# Antibody Fv edits against a DUF4873 domain-containing protein

The target was a DUF4873 domain-containing protein from Pseudonocardiaceae.

Target sequence: MSADDEDGYTGPAQVVVEGTEIAVEVELRGHFQPIDGYYRWYGRIAPNAELDRLCGGRRKKGEIRTPDGSATGELSDPDPWGRYRILGTSTPPFTVPTTLAAVPE

Starting Fv: VH: EVQLVESGGGLVQPGGSLKLSCAASGFTFSNFYMNWVRQAPGKGLEWVARIDTKPFFYDTYYADSVKDRFTISRDDSKNTAYLQMNNLKTEDTAVYYCAREDPFESKSFDYWGQGTLVTVSS VL: QTVVTQEPSLTVSPGGTVTLTCGSSTGAITESDYVNWVQQKPGQAPRGLIGSISNRLSGTPARFSGSLLGGKAALTLSGVQPEDEAEYYCLLLFGGYDVFGGGTKLTVL

In silico complex, binder last:
């Protein structure tokens, strides 16, 4: 394990909104929040016209699937370049390195 | 117990400014989006502004009717949200409520303060 | 401009059942949307009842239920009590802004 292996995923993914699967490119991050004790994950989805049309300007529940896992999150708040935000808690849609969590034992 | 307490309302002339505060207690303030919602006399609720949490960069959002005149902010170390209102107009007269929003679960506006009255008149 | 539409007023007898609806000018409401229901009794601050269309919030009596009905969000009160006399707002969440409906005044008599 190297220090360059951060919690997250960057690359191709699928987003499912209302049963419609859309191929997207994502950059996801996550971390455990020590103060409140919850794992949080979030990121951006590259501009995608079909996603924008399906969301219709609303905040939407959606599933995001990567090669490493899947999770449900909120899709919302595109930036000026049209990149949608996605966020969620608990199990992220990517692998969390367990080596760091197990090493102190 | 969850509590939200607004303060800073009062009478102000058109073109004037006020800063509202929303003091929070009984929950982990930094985990919640904070919203301002207003209610003009005898009217319904109108969403005014939202401020996100630190992981989402404290991003802010405004209703078109107040954009560029109002600024929402928060201080997580003081468990307080704020609404700076500039260039006030008579149509800004309302009771101003703060409400918390859970960004992850139901997106619910579950707890509200009791409100603070802002009156804009000449 | 986005409009969220509710019945202006409804009347129900104590013990009766009433359904309030919430529709959007931007298209049908589906299970993937976020809709809140908020209660405001006369002279009081609002409080949340329902989040995410159907999720009953803490302290919300079981006689309140949220659902979808014909492309609208719906709030159903079964076994209505006199203390349910209030104004009920739906709130639909958008990217970068949120929109309240005009409110439904529920009269219990």
């Amino acid at each position: 394990m190297s220090a360059d292996d951060e919690d997250g995923y960057t690359g191709p993914a699928q987003v499912v909104v209302e049963g419609t699967e859309i191929a997207v490119e994502v950059e996801l991050r996550g971390h455990f929040q020590p103060i409140d004790g919850y794992y949080r994950w979030y990121g951006r989805i590259a501009p995608n016209a079909e996603l924008d049309r399906l969301c219709g300007g609303r905040r939407k529940k959606g599933e995001i699937r990567t090669p490493d896992g899947s999770a449900t999150g909120e899709l919302s708040d595109p930036d000026p370049w049209g990149r949608y935000r996605i966020l969620g808690t608990s199990t992220p849609p990517f692998t969390v390195p367990t080596t760091l969590a197990a090493v102190p034992e | 117990e969850v509590q939200l307490v607004e303060s800073g309302g009062g009478l102000v002339q058109p073109g004037g400014s006020l800063k509202l505060s929303c003091a929070a207690s009984g929950f982990t303030f930094s985990n919640f989006y904070m919203n301002w919602v207003r209610q003009a006399p005898g009217k319904g609720l109108e969403w005014v502004a939202r401020i996100d949490t630190k992981p989402f960069f404290y991003d802010t959002y405004y209703a078109d009717s107040v954009k560029d005149r109002f600024t929402i902010s928060r201080d997580d170390s003081k468990n307080t949200a704020y609404l700076q209102m500039n260039n006030l107009k008579t149509e800004d007269t309302a009771v101003y409520y703060c409400a918390r929003e859970d960004p992850f679960e139901s997106k619910s506006f579950d707890y509200w303060g009791q409100g603070t009255l802002v009156t804009v008149s000449s | 401009q986005t409009v969220v539409t509710q019945e202006p007023s409804l009347t129900v007898s104590p013990g009766g059942t009433v359904t309030l609806t919430c529709g959007s000018s931007t298209g049908a409401i589906t299970e993937s949307d976020y809709v809140n229901w908020v209660q405001q009794k006369p002279g009081q601050a609002p409080r949340g009842l329902i989040g995410s269309i159907s999720n009953r919030l803490s302290g919300t009596p079981a006689r309140f239920s949220g659902s979808l009905l014909g492309g609208k969000a719906a709030l159903t009160l079964s076994g209505v009590q006199p203390e349910d006399e209030a104004e009920y707002y739906c709130l639909l969440l958008f990217g970068g802004y949120d929109v309240f409906g005009g409110g439904t005044k529920l009269t219990v008599l």

All structures and binding effects described here were predicted by computer, and none was measured at the bench.

## Trial 1

Isoleucine went in place of H:Pro55 in CDR-H2, and tyrosine in place of H:Lys107 in CDR-H3 (H: and L: mark the binder's heavy and light chains, target residues are unprefixed, and each chain is numbered sequentially). Against the starting design, predicted binding was better.

The isoleucine packed against Tyr42, where proline had made no stable contact. The tyrosine gave up lysine's salt bridge to Glu74 but still lay against that residue, reached Arg59 and hydrogen-bonded to Ser76. Broader packing at either site may have helped, and both edits were carried forward.

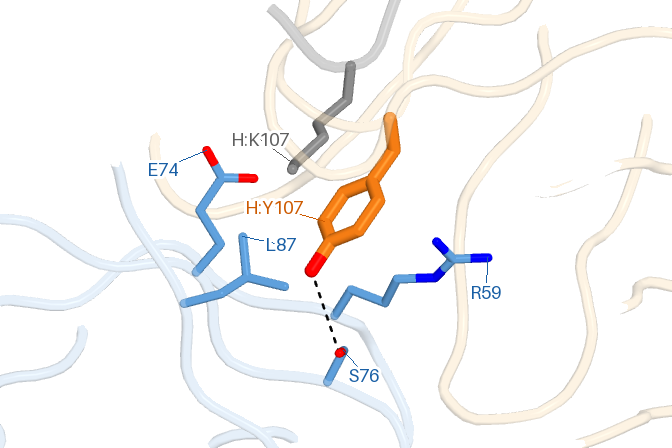
Tyrosine (new, orange) in place of H:Lys107 (old, gray), with target residues Arg59, Glu74, Ser76 and Leu87 in blue. Throughout, dashed lines are the polar contacts of just the one model drawn; the discussion ignores those that don't recur across predictions.

## Trial 2

Tyrosine in place of H:Asp52 in CDR-H2, with leucine in place of L:Phe94 in CDR-L3, was predicted to bind more loosely than the best design so far.

The tyrosine hydrogen-bonded to Asp77 but exchanged the Arg85 salt bridge for packing. The leucine still touched Arg58, yet lost phenylalanine's Gly57 contact and backbone hydrogen bond to Arg59. Either site could have been responsible.

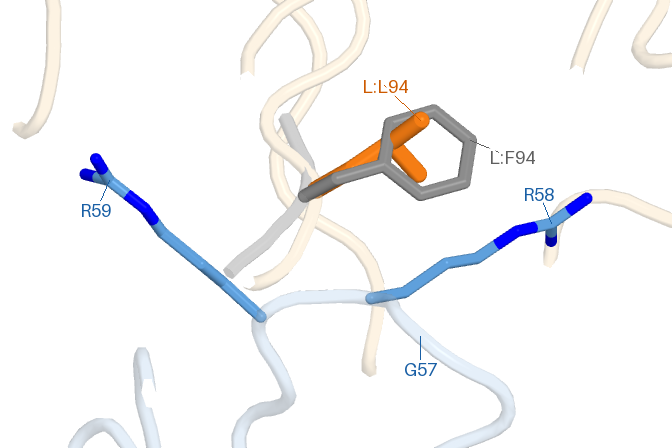
Leucine in place of L:Phe94, beside Gly57, Arg58 and Arg59.

## Trial 3

With glutamate in place of H:Asp52 and lysine in place of L:Ser32 in CDR-L1, the Fv was expected to bind far less avidly.

Glutamate preserved the Arg85 salt bridge. Lysine kept the backbone pairing with Lys61 but lost serine's hydrogen bonds to Glu18 and Lys60. Placing a positive charge beside two target lysines plausibly added to the cost.

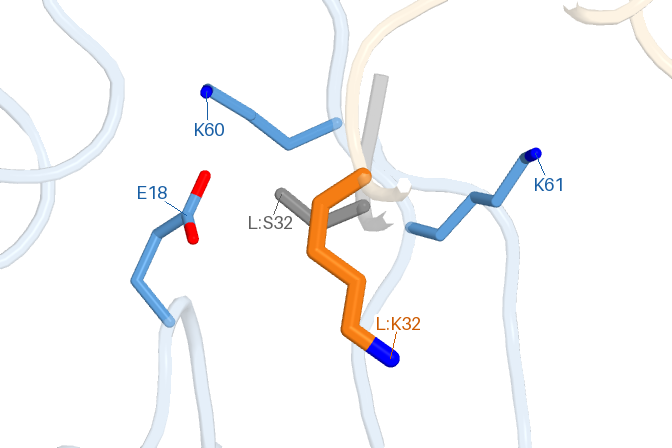
Lysine in place of L:Ser32, with Glu18, Lys60 and Lys61.

## Trial 4

Once glutamine stood in place of both H:Arg50 in CDR-H2 and L:Phe94, modelled binding fell sharply.

H:Gln50 escaped arginine's like-charge neighbours and hydrogen-bonded to Arg59, but surrendered the Asp77 salt bridge. L:Gln94 only grazed the Gly57–Arg59 loop, and the backbone bond to Arg59 disappeared again. Losing both anchors apparently outweighed any relief from repulsion.

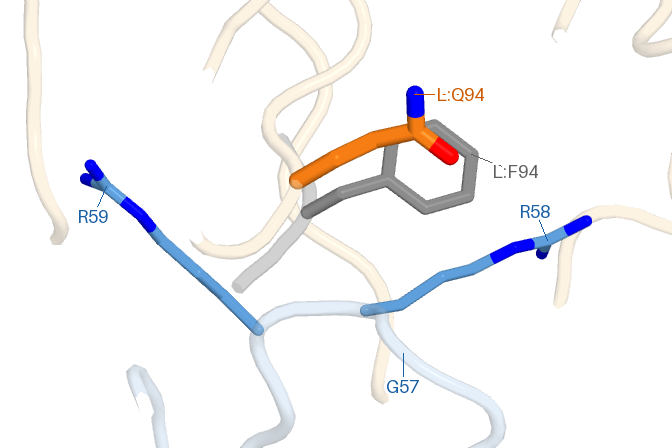
Glutamine in place of L:Phe94, beside Gly57, Arg58 and Arg59.

## Trial 5

For tryptophan in place of H:Tyr33 in CDR-H1 and glutamate in place of L:Asp33 in CDR-L1, the computed consequence was a large loss of binding.

The tyrosine had hydrogen-bonded to Arg85, and the aspartate had formed salt bridges with Arg58 and Lys60. The larger replacements may have fitted poorly, but the complex could not be modelled reliably, leaving the cause uncertain.

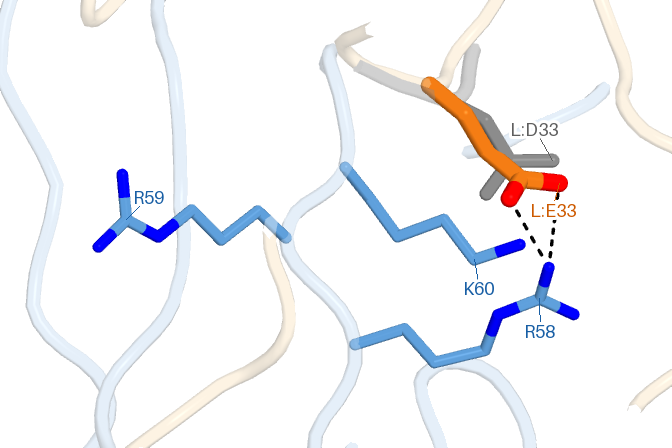
Glutamate in place of L:Asp33, with Arg58, Arg59 and Lys60.

## Trial 6

Given arginine in place of H:Tyr107 and isoleucine in place of L:Leu93 in CDR-L3, the target was predicted to be held much more weakly.

Arginine restored a Glu74 salt bridge, but brought positive charge close to Arg59 and dropped the Ser76 hydrogen bond. Isoleucine still touched Arg59 but lost leucine's backbone pairing with it, perhaps because its beta branch constrained the main chain.

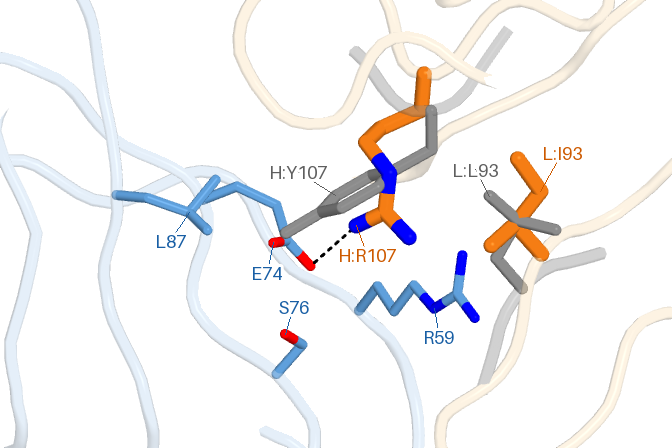
Arginine in place of H:Tyr107 and isoleucine in place of L:Leu93, with Arg59, Glu74, Ser76 and Leu87.

## Trial 7

Lysine in place of H:Tyr107 and leucine in place of L:Phe94 were compared with the best design so far. Predicted binding was worse.

The returning lysine regained its Glu74 salt bridge at the expense of the Arg59 and Ser76 contacts. Leucine repeated its losses from trial 2, adding to the suspicion that the backbone bond to Arg59 mattered.

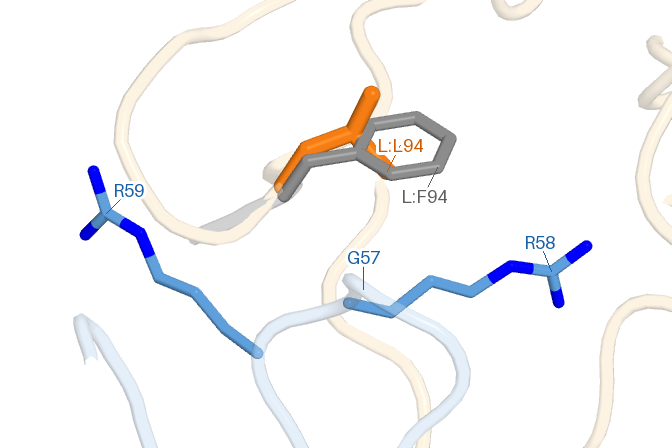
Leucine in place of L:Phe94, near Gly57, Arg58 and Arg59.

## Trial 8

Glutamate in place of H:Asp52, with phenylalanine in place of H:Ser106 in CDR-H3, gave looser modelled binding.

Glutamate retained the Arg85 salt bridge, although H:Asp59 lost its own. Serine had brushed Glu74, whereas the bulky phenylalanine found no lasting partner. These contacts offered no clear explanation, and the trial 1 design remained the best design so far.

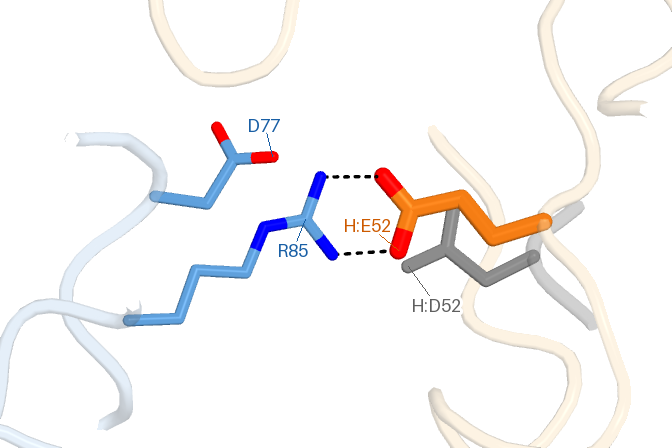
Glutamate in place of H:Asp52, with Asp77 and Arg85.

## Trial 9

With aspartate in place of L:Ser32 and isoleucine in place of L:Gly95 in CDR-L3, the Fv was expected to bind more avidly.

Isoleucine preserved glycine's backbone bond to Gly57 while adding packing against Gly57, Arg58, Pro78 and Tyr84. Aspartate traded serine's hydrogen bonds to Glu18 and Lys60 for one to the Glu18 backbone, and rested against Lys61. Its charge may have suited the nearby lysines despite the adjacent Glu18. The two contributions could not be separated, and both edits were kept.

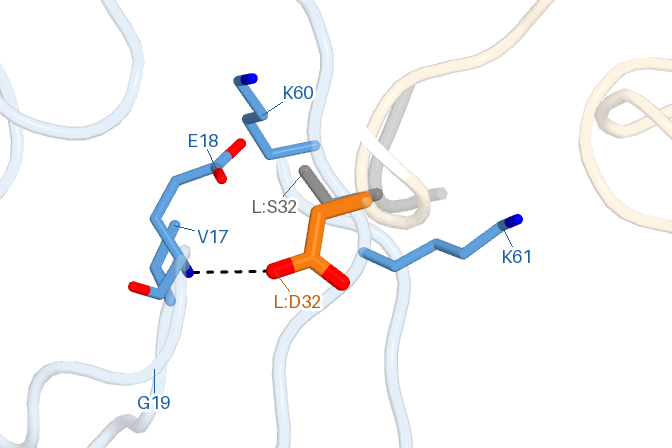
Aspartate in place of L:Ser32, with Val17, Glu18, Gly19, Lys60 and Lys61.

## Trial 10

Once lysine stood in place of H:Thr28 in CDR-H1 and aspartate in place of L:Gly27 in CDR-L1, computed binding stayed about level with the best design so far.

Threonine had made no stable contact, and lysine merely skimmed Gln33 and Ile35. Aspartate kept glycine's backbone bond to Arg58 without forming a salt bridge, so neither new charge found a firm partner.

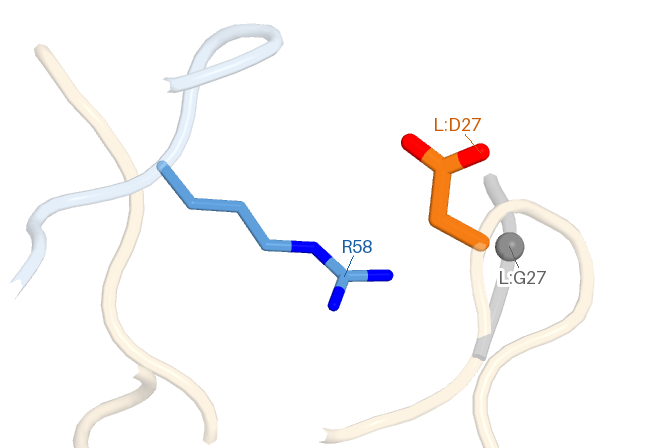
Aspartate in place of L:Gly27, beside Arg58.

## Trial 11

For glutamate in place of H:Asp59 in CDR-H2 and alanine in place of L:Leu93, the prediction was little difference in binding.

The longer acid lost the Arg85 salt bridge, which seemed dispensable while H:Asp52 supplied another. Alanine retained both packing and backbone pairing with Arg59. Set beside trial 6, this suggested that the main chain mattered more here than side-chain bulk.

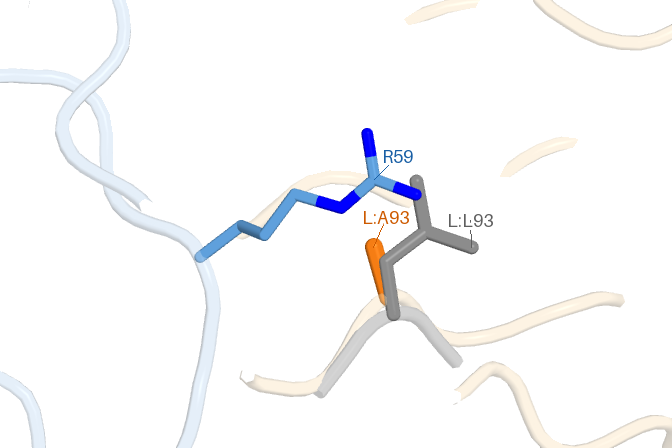
Alanine in place of L:Leu93, beside Arg59.

## Trial 12

Given aspartate in place of L:Tyr34 in CDR-L1 and tryptophan in place of L:Leu92 in CDR-L3, the target was expected to be held about equally tightly.

Aspartate shed tyrosine's packing along Arg59, Lys60 and Lys61 and sat against the similarly charged Glu74. Tryptophan leaned on Arg58, which leucine had scarcely reached. Gain and loss may have cancelled.

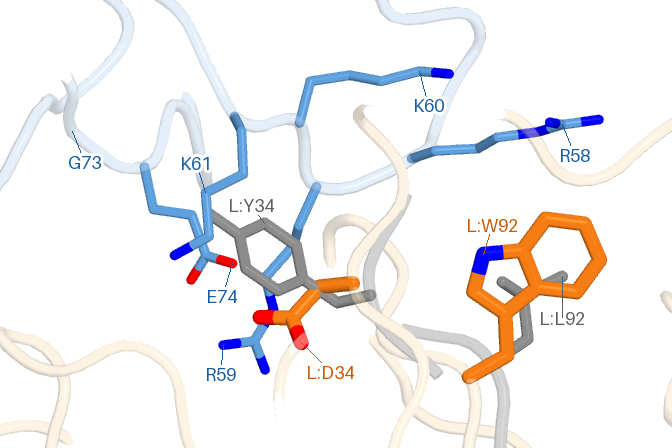
Aspartate in place of L:Tyr34 and tryptophan in place of L:Leu92, with Arg58 through Lys61, Gly73 and Glu74.

## Trial 13

Glutamate in place of H:Phe56 in CDR-H2 and leucine in place of L:Ile95 were set against the best design so far. Predicted binding was roughly equivalent.

Glutamate lost the ring's Tyr42 contact but still packed against Arg85 and Leu87, adding a possibly compensating salt bridge to Arg85. Leucine kept isoleucine's contacts and extended to Arg59 and Ser76.

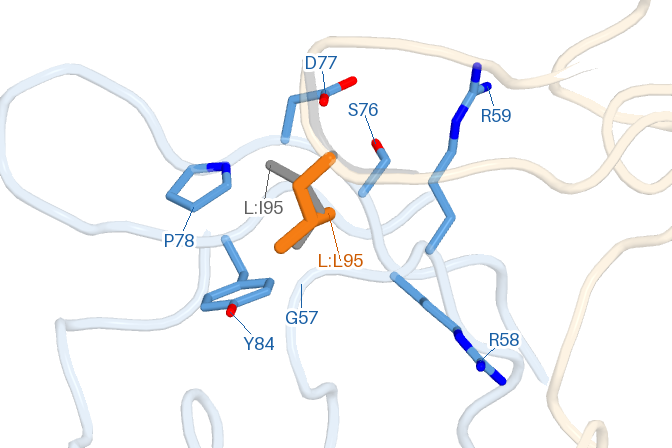
Leucine in place of L:Ile95, with Gly57 through Arg59, Ser76 through Pro78, and Tyr84.

## Trial 14

Glutamate in place of H:Tyr33, with aspartate in place of L:Phe94, left modelled binding about on par with the best design so far.

Glutamate replaced a hydrogen bond to Arg85 with salt bridges to Arg59 and Arg85, although H:Phe104 lost contact with Leu87 and Gly88. Aspartate gave up packing against Arg58 but, unlike leucine or glutamine, preserved the backbone bond to Arg59. That bond, the new bridges or both may have made the ring expendable.

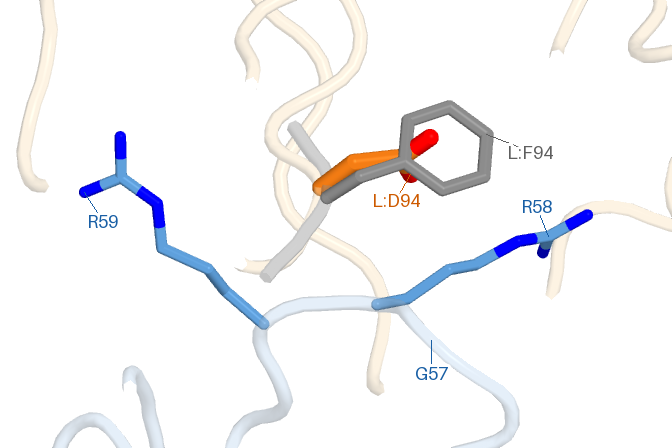
Aspartate in place of L:Phe94, beside Gly57, Arg58 and Arg59.

## Trial 15

With glutamate in place of H:Asp52 and leucine in place of L:Ile95, the Fv was predicted to bind much as before.

Glutamate again maintained the Arg85 salt bridge, and leucine again spread onto Arg59 and Ser76. The longer acid thus looked tolerable, shifting suspicion for trials 3 and 8 toward its companion edits.

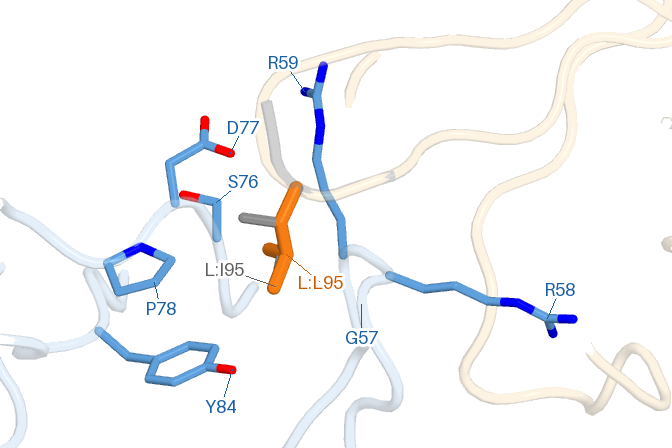
Leucine in place of L:Ile95, among target residues including Gly57, Arg59, Ser76, Pro78 and Tyr84.

## Trial 16

Once CDR-L1 carried threonine in place of L:Ile29 and methionine in place of L:Tyr34, binding was expected to stay roughly level.

Threonine, like isoleucine, hardly reached Arg58. Methionine preserved tyrosine's packing against Arg59, Lys61 and Glu74, though not Lys60, suggesting that a flexible nonpolar chain could stand in for the ring.

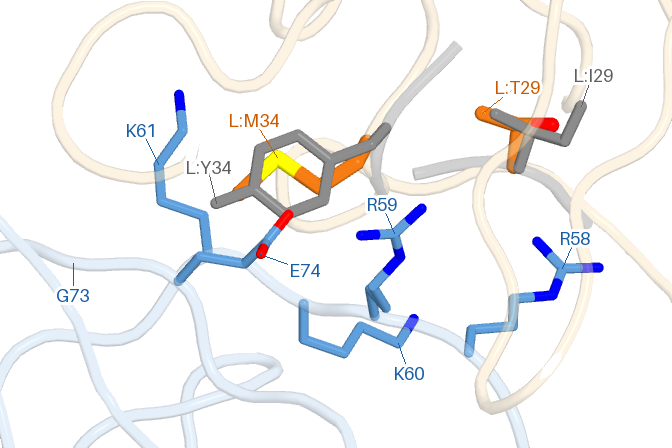
Methionine in place of L:Tyr34 and threonine in place of L:Ile29, with Arg58 through Lys61, Gly73 and Glu74.

## The final design and the target's preferences

The overall best came from trial 9, as no later edit was kept. It carried H:Ile55, H:Tyr107, L:Asp32 and L:Ile95, and was predicted to bind far better than the start, with a confidently modelled interface.

Final Fv: VH: EVQLVESGGGLVQPGGSLKLSCAASGFTFSNFYMNWVRQAPGKGLEWVARIDTKIFFYDTYYADSVKDRFTISRDDSKNTAYLQMNNLKTEDTAVYYCAREDPFESYSFDYWGQGTLVTVSS VL: QTVVTQEPSLTVSPGGTVTLTCGSSTGAITEDDYVNWVQQKPGQAPRGLIGSISNRLSGTPARFSGSLLGGKAALTLSGVQPEDEAEYYCLLLFIGYDVFGGGTKLTVL

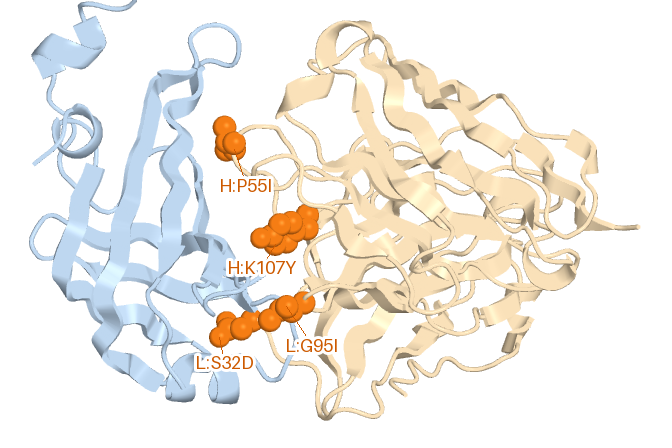
The whole final complex, with the target pale blue, the binder pale orange and the changed side chains as orange spheres.

The predictions favored a binder that gripped the basic Gly57–Lys61 stretch with backbone hydrogen bonds, notably from L:Leu93, L:Phe94 and L:Ile95, and with salt bridges from L:Asp33, L:Asp98 and H:Glu101. Alongside, they favored an acid at H:52 facing Arg85, and H:Arg50 facing Asp77.

For packing, they favored isoleucine or leucine at L:95 against Pro78 and Tyr84, isoleucine at H:55 against Tyr42, and tyrosine at H:107 across Arg59 and Glu74. The unedited H:Phe104 covered Arg40 and Leu87 through Thr89, while H:56 and L:34 appeared to accept varied chemistry.

They disfavored positive charge at L:32 or H:107, and CDR-L3 edits that broke backbone bonds to Arg59. Phenylalanine at H:106 and the pairing of H:Trp33 with L:Glu33 also fared poorly, for less evident reasons. Because every trial changed two residues, each single-position preference remained an inference.